# Shaping a minibinder against a DUF2267 domain-containing protein

The binder covered a mostly helical surface of its target, a DUF2267 domain-containing protein from Phyllobacteriaceae. This surface offered nonpolar side chains and glycines, whose lack of a side chain lets a partner approach closely, together with a scattering of polar and charged groups.

Target sequence: MGHISHTSFADFTHAGQQAQQWVKELAKDLCWSEPSACRLLRSVLHTVRDWLSQAEMADLSAQLPVLIRGMYFEGWTPSEPAHERTKRDFVISVRNSFGYDEEIDFDVAINAVFKLLERHISHGEIVQLRNSMKKSLRKLWPVD

Starting binder, 85 residues: MKKYKYRSTIEFENEDFTLEVEFRVISEEGDLRKILEELLSFFDLEELLDDNERKEGENRISAEFKDDETGDTFKLEVELIEELN

A model of the two together, with the target as the first chain:
Amino acid sequence: MGHISHTSFADFTHAGQQAQQWVKELAKDLCWSEPSACRLLRSVLHTVRDWLSQAEMADLSAQLPVLIRGMYFEGWTPSEPAHERTKRDFVISVRNSFGYDEEIDFDVAINAVFKLLERHISHGEIVQLRNSMKKSLRKLWPVD
Amino acid sequence: MKKYKYRSTIEFENEDFTLEVEFRVISEEGDLRKILEELLSFFDLEELLDDNERKEGENRISAEFKDDETGDTFKLEVELIEELN
Repeated sequence: MGHISHTSFADFTHAGQQAQQWVKELAKDLCWSEPSACRLLRSVLHTVRDWLSQAEMADLSAQLPVLIRGMYFEGWTPSEPAHERTKRDFVISVRNSFGYDEEIDFDVAINAVFKLLERHISHGEIVQLRNSMKKSLRKLWPVD
Repeated sequence: MKKYKYRSTIEFENEDFTLEVEFRVISEEGDLRKILEELLSFFDLEELLDDNERKEGENRISAEFKDDETGDTFKLEVELIEELN
């Protein structure tokens, strides 16, 4: 038995558990409920997707666990990237997608999602993502 | 040329966690089975293509996988919702 014959079942379970792990990590980092953390992750990923060129968007998608990749592509249509791509516009887009809550500091929330991404995707991809963003937005990424 | 709009849903569920993802697919392909196969390939799940756990309806097809030991359930569903011109 030199190869694994029934790994497809393990692959399904692993893919779902990876998505669950991402949500649990984010919820723990923020001290939020898992449903709220999941909603935030959705909002940030959708905004990142829309900020990137089609090539950059595709590169990031290749490093996402399968269910997170599905989440990333929810509602996506081919379009031009956001014209201004400033931090202010990014935060507004996330807030509009997530929903208003005056108790939430979205700079802190978005930073937590960027930290989550840094823990799970390759360093080279993180560098590319940061470099594709304007200077004001880069400040929300973890400092290295 | 005729195009079809599909609603595609991916769901993972276990005792403690549920995640459902929904998105739209527009394609010239009108065969639900081919759309399901394309989505399984896109998500690196091609191994399900030969599974007899498929269900096929008039405008809908789904594939469901359950791990009885963990209680994990994974489901992919494709539904034709509109024919476009």

At the start, the binder's strands lay against target residues including Gly16, Gln20, Leu67 and Met71. Its first helix met the target around Val66, Gly70 and Phe73, and its second helix rested on target Phe12.

All structures and binding effects described here came from a structure prediction model, and none was measured in a laboratory. A script made each design by changing the best one so far, called the baseline.

## 1. F12W

With F12W, predicted binding was reduced relative to the starting design. Binder Phe12, on the first strand, had rested against target Gly16 and Leu67, whereas the tryptophan version could not be placed reliably on the target. The double ring may have been too bulky for a site so close to the target's backbone. The change was dropped.

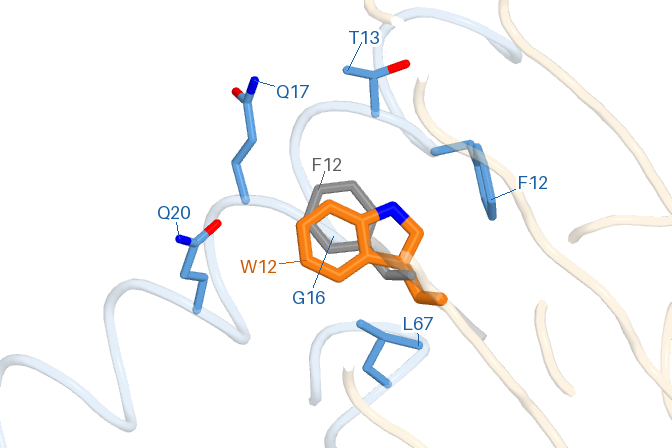
Binder change F12W, with the old side chain in gray, the new one in orange, and target residues including Phe12, Gly16 and Leu67 in blue. Dashes in these pictures mark polar contacts in a single prediction; the text counts only contacts that most of the models share.

## 2. D44E

D44E scored above the baseline. In the loop between the binder's helices, Asp44 had formed a salt bridge with target Arg69. Glutamate preserved it and also touched target Val66, plausibly because its extra methylene added reach and nonpolar surface without altering the charge. Nearby, binder Phe43 gained contact with target Leu67, while binder Phe42 lost its backbone hydrogen bond to target Arg69. D44E was carried forward.

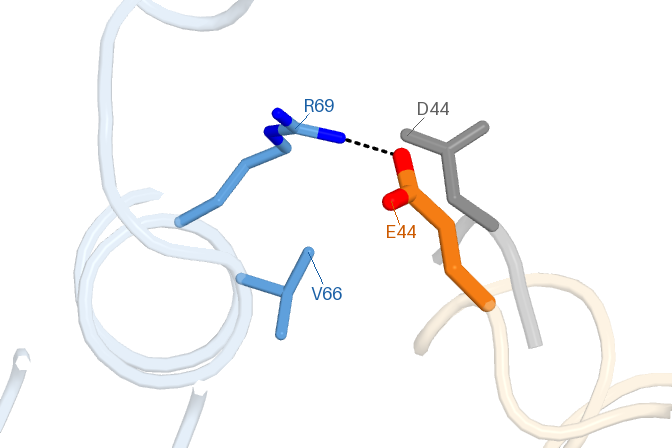
Binder change D44E beside target Val66 and Arg69.

## 3. F17Q and D72Y

The design combining F17Q and D72Y was predicted to bind much more weakly. Binder Phe17, on the second strand, had covered target Ala19, Gln20 and Val23. Binder Asp72, on the fifth, had touched target Thr13 and hydrogen-bonded to target Gln17. The new complex had no dependable arrangement. Losing a nonpolar ring at one site or adding bulk at the other could have been responsible, and neither change was kept.

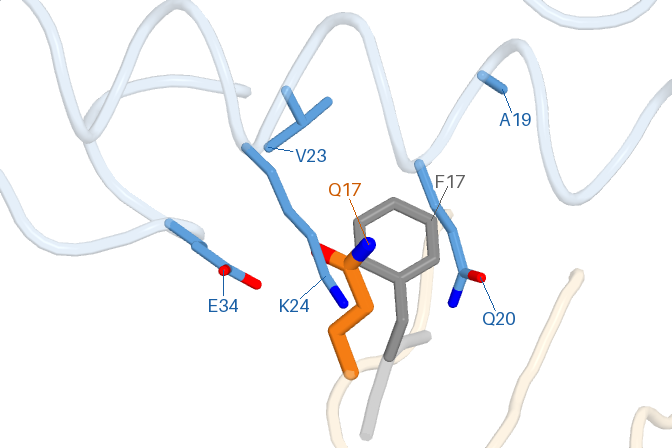
Binder change F17Q near target Ala19, Gln20 and Val23.

## 4. V21I and D67N

Together, V21I and D67N greatly improved predicted binding. On the binder's second strand, Val21 had contacted target Gly70, Met71 and Glu74; the larger isoleucine exchanged Met71 for Leu67. On the fourth strand, Asp67 had simply leaned on target Thr13, whereas asparagine hydrogen-bonded to it and lay against target Phe12. A neutral amide may suit that aromatic neighbor better than a carboxylate does.

Among other shifts, binder Asp16 gained a hydrogen bond to target Gln20, and binder Asp72 lost its bond to target Gln17. This comparison could not divide the credit, and both changes entered the baseline.

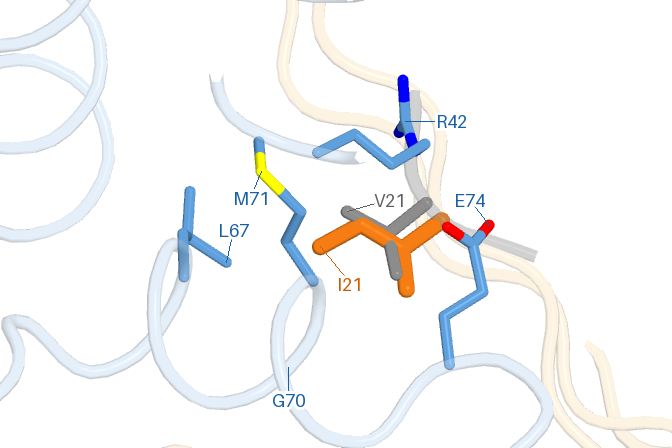
Binder change V21I among target Leu67, Gly70, Met71 and Glu74.

## 5. D72L

D72L scored far below the new baseline. Binder Asp72 had by now formed a hydrogen bond to target Thr13, and with leucine the model found no convincing placement for the binder. Leucine has a similar branched shape but cannot accept a hydrogen bond through its side chain, which suggests that polarity mattered here. Aspartate stayed.

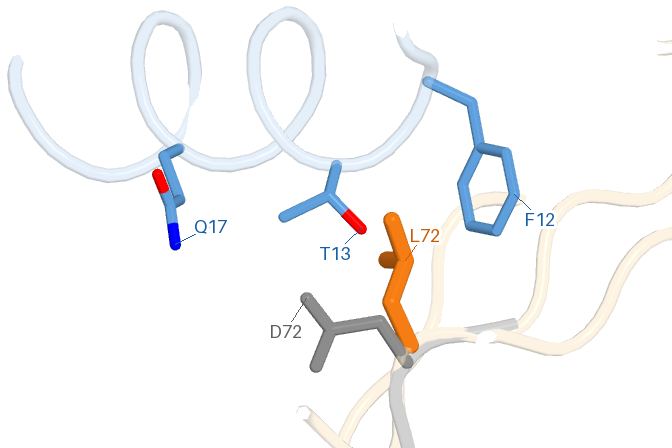
Binder change D72L, laid onto the earlier design's pose, with target Phe12, Thr13 and Gln17.

## 6. F17Q and F43Y

Predicted binding fell sharply with F17Q and F43Y. Binder Phe43, in the first helix, had sat against target Val66, Leu67 and Gly70, while binder Phe17 had covered the patch around target Val23. Both changes put polar groups into largely nonpolar contacts, a possible reason why the binder's position became uncertain. The effect of F43Y alone remained unknown, and both were discarded.

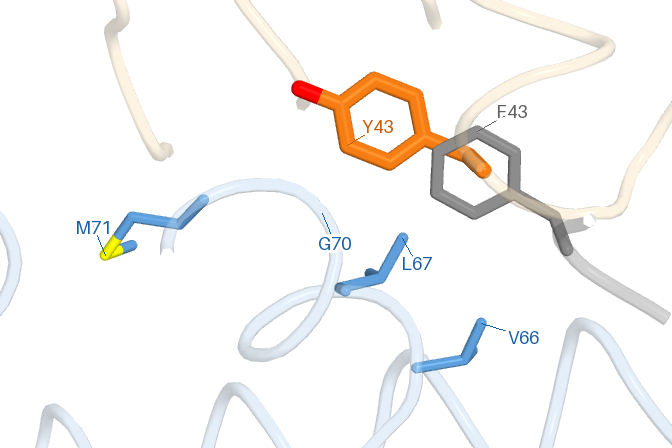
Binder change F43Y with target Val66, Leu67, Gly70 and Met71.

## 7. F17Y

On its own, F17Y greatly reduced predicted binding. The fit of binder Phe17 against target Ala19, Gln20 and Val23 gave way to a complex too uncertain to interpret. Tyrosine adds only a hydroxyl, so the site probably lacked either room for that group or a partner to repay the cost of burying it. Phenylalanine was retained.

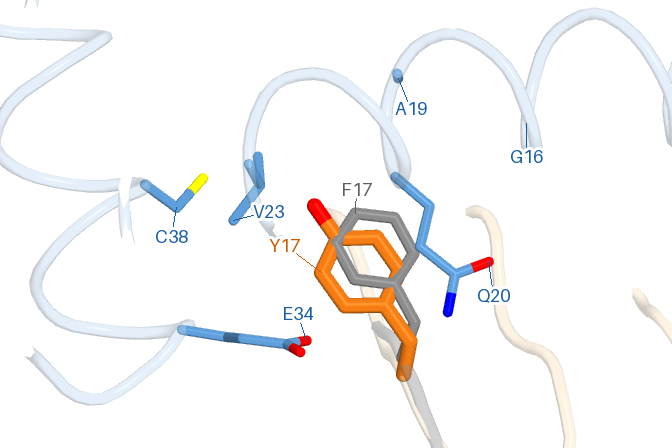
Binder change F17Y near target Ala19, Val23, Glu34 and Cys38.

## 8. E44V and N67A

The pair E44V and N67A scored far below the baseline. Binder Glu44 had touched target Val66 and paired with target Arg69, but valine made no lasting contact. Binder Asn67 had engaged target Phe12 and Thr13, which alanine only grazed, and binder Asp72 also lost its hydrogen bond to that threonine. Removing polar interactions at two sites was a likely cause, although their shares could not be separated. The baseline stood.

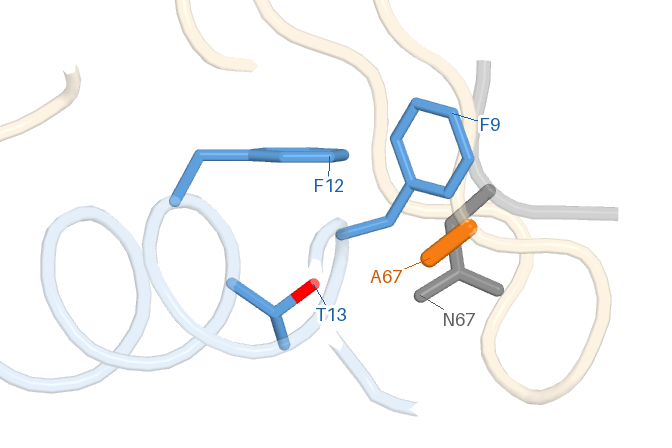
Binder change N67A beside target Phe9, Phe12 and Thr13.

## 9. D16L

The D16L design was predicted to bind far more weakly. From a binder loop, Asp16 had made a hydrogen bond to target Gln20 and a salt bridge with target Lys24. Leucine could form neither and merely brushed target Gln20 and Glu34. This polar part of the surface appeared to favor a complementary charge over added hydrophobic bulk, and the change was rejected.

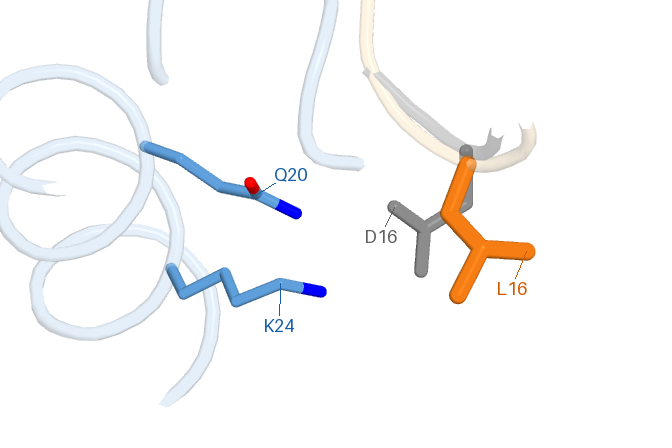
Binder change D16L with target Gln20 and Lys24.

## 10. E47P and D72A

Combining E47P with D72A strongly reduced predicted binding. Binder Glu47, in the second helix, had only skimmed target Thr7, Ser8 and Asp11, and proline made equally faint contact with target His6. Binder Ala72 lacked the aspartate's hydrogen bond to target Thr13, and binder Phe43 lost contact with target Leu67. The missing bond could explain the result, as could proline's tendency to disturb helices. Neither change survived.

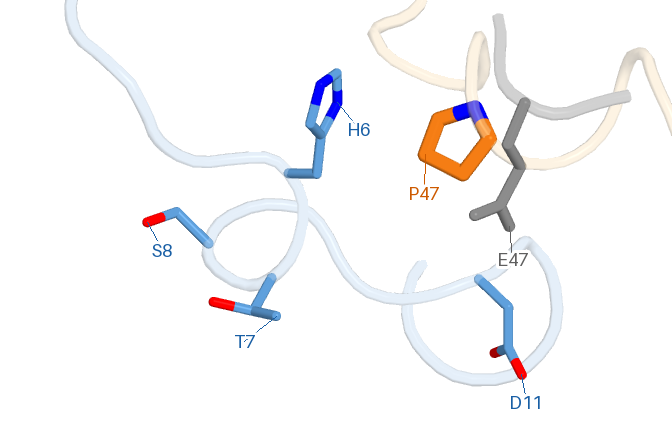
Binder change E47P near target His6, Thr7, Ser8 and Asp11.

## 11. F74M

F74M left predicted binding essentially unchanged. On the binder's fifth strand, Phe74 had contacted target Phe12; methionine did so too and also reached target Leu67. A flexible nonpolar chain could apparently stand in for the ring, though the added contact brought no clear benefit. The baseline kept Phe74.

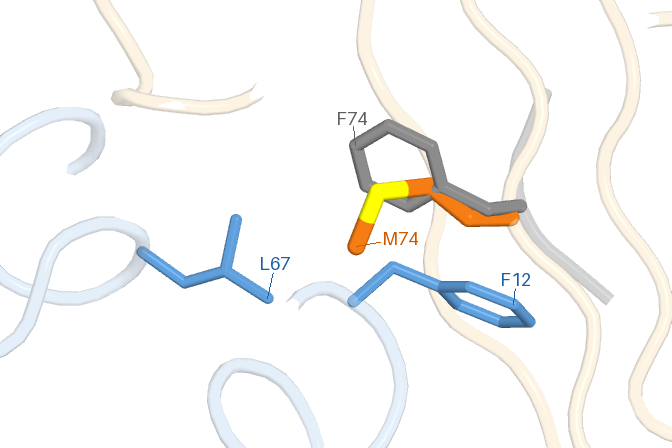
Binder change F74M beside target Phe12 and Leu67.

## 12. F17Y and I21V

With F17Y and I21V, the design scored far below the baseline. Binder Phe17 had lain on target Ala19, Gln20 and Val23, and binder Ile21 on target Leu67, Gly70 and Glu74. No trustworthy interface emerged after the changes. Because F17Y had been very damaging alone, this result said little about returning to valine. Both were set aside.

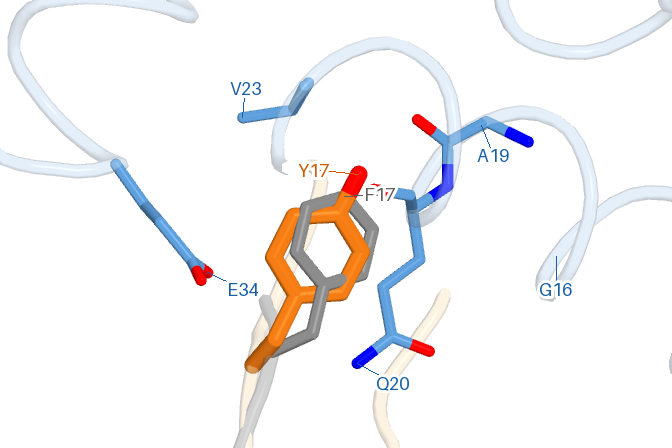
Binder change F17Y with target Gly16, Ala19, Gln20 and Val23.

## 13. L45W and T70S

Predicted binding was reduced by L45W with T70S. In the binder's second helix, Leu45 had touched target Asp11 and Phe12, and tryptophan held only the latter. At binder loop position 70, serine grazed target Thr13 just as threonine had. Elsewhere, binder Phe12 lost contact with target Phe12, binder Glu44 left target Val66, and the hydrogen bond from binder Asp72 moved from target Thr13 to Gln17. The large ring may have displaced its neighbors, but it was not tested alone. The pair was dropped.

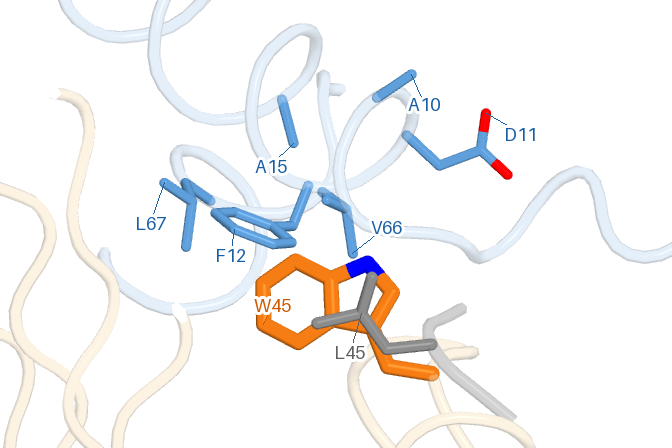
Binder change L45W among target Asp11, Phe12, Val66 and Leu67.

## 14. F17H and E22K

The design carrying F17H and E22K was predicted to bind much more weakly. On the second strand, binder Glu22 had hydrogen-bonded to target Glu74 through the backbone, which lysine could in principle also do. Histidine put a smaller, more polar ring where binder Phe17 had met target Ala19, Gln20 and Val23. The binder could no longer be positioned with confidence, echoing the other Phe17 replacements, though the charge reversal may have contributed. Neither change was adopted.

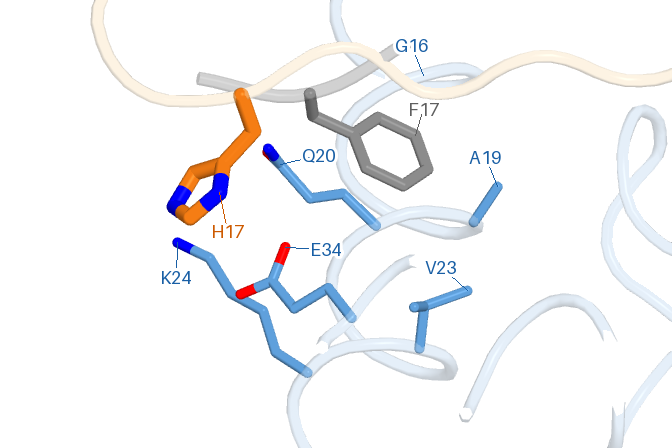
Binder change F17H near target Ala19, Gln20 and Val23.

## 15. N14L

N14L scored far below the baseline. Binder Asn14, on the first strand, had hydrogen-bonded to target Gln20, whereas leucine settled against target Gly16, Gln17 and Gln20. Binder Asn67 also gained contact with target Phe9, and binder Leu45 lost contact with target Asp11. Broader packing apparently did not compensate for depriving the glutamine of a polar partner, and asparagine remained.

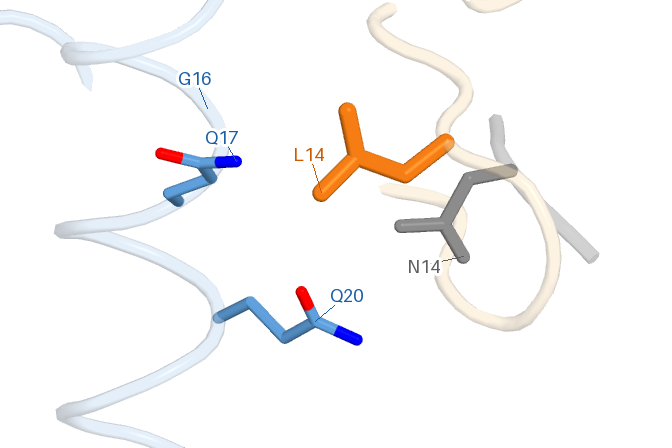
Binder change N14L with target Gly16, Gln17 and Gln20.

## 16. F12Y and T70K

With F12Y and T70K, the binder was predicted to bind more tightly. Binder Tyr12 preserved the phenylalanine's contacts with target Phe12, Gly16 and Leu67, suggesting that a single ring with a hydroxyl fitted where tryptophan had not. In the loop, binder Lys70 rested on target Thr13, which threonine had scarcely reached, and binder Asp72 gained packing there too. Lysine's long chain may have supplied useful reach, but neither change was isolated. Both were kept.

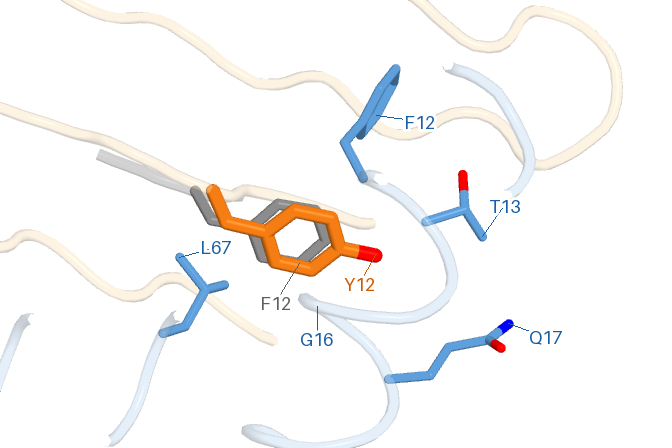
Binder change F12Y beside target Phe12, Gly16 and Leu67.

## What this target wants from a binder

Design 16 was the best overall and scored far above the start, with a confidently predicted interface. It carried F12Y, V21I, D44E, D67N and T70K.

Final binder: MKKYKYRSTIEYENEDFTLEIEFRVISEEGDLRKILEELLSFFELEELLDDNERKEGENRISAEFKNDEKGDTFKLEVELIEELN

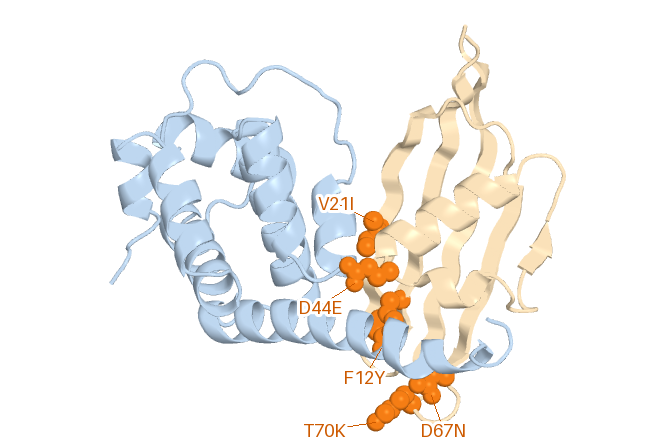
The whole final complex, with the target in pale blue, the binder in pale orange, and side chains that differ from the start as orange spheres.

The predictions favored a closely fitted nonpolar center. Binder Phe17 covered target Ala19, Gln20 and Val23, and every design that replaced it fared much worse. Binder Leu19, Ile21, Phe42 and Phe43 covered the target from Val66 to Glu74. Around target Phe12 lay binder Tyr12, Leu45, Phe65 and Phe74, with a single aromatic ring preferred at position 12 and methionine tolerated at 74.

They also favored matched polar partners around that center: binder Asn14 and Asp16 for target Gln20, binder Asn67 and Asp72 for target Thr13, and the longer acid, binder Glu44, for target Arg69. Support for binder Ile21 and Asn67, and for Tyr12 and Lys70, came only from paired changes.

The predictions argued against adding polarity at binder position 17, putting tryptophan at 12 and perhaps at 45, and replacing the hydrogen-bonding side chains at 14, 16 or 72 with leucine.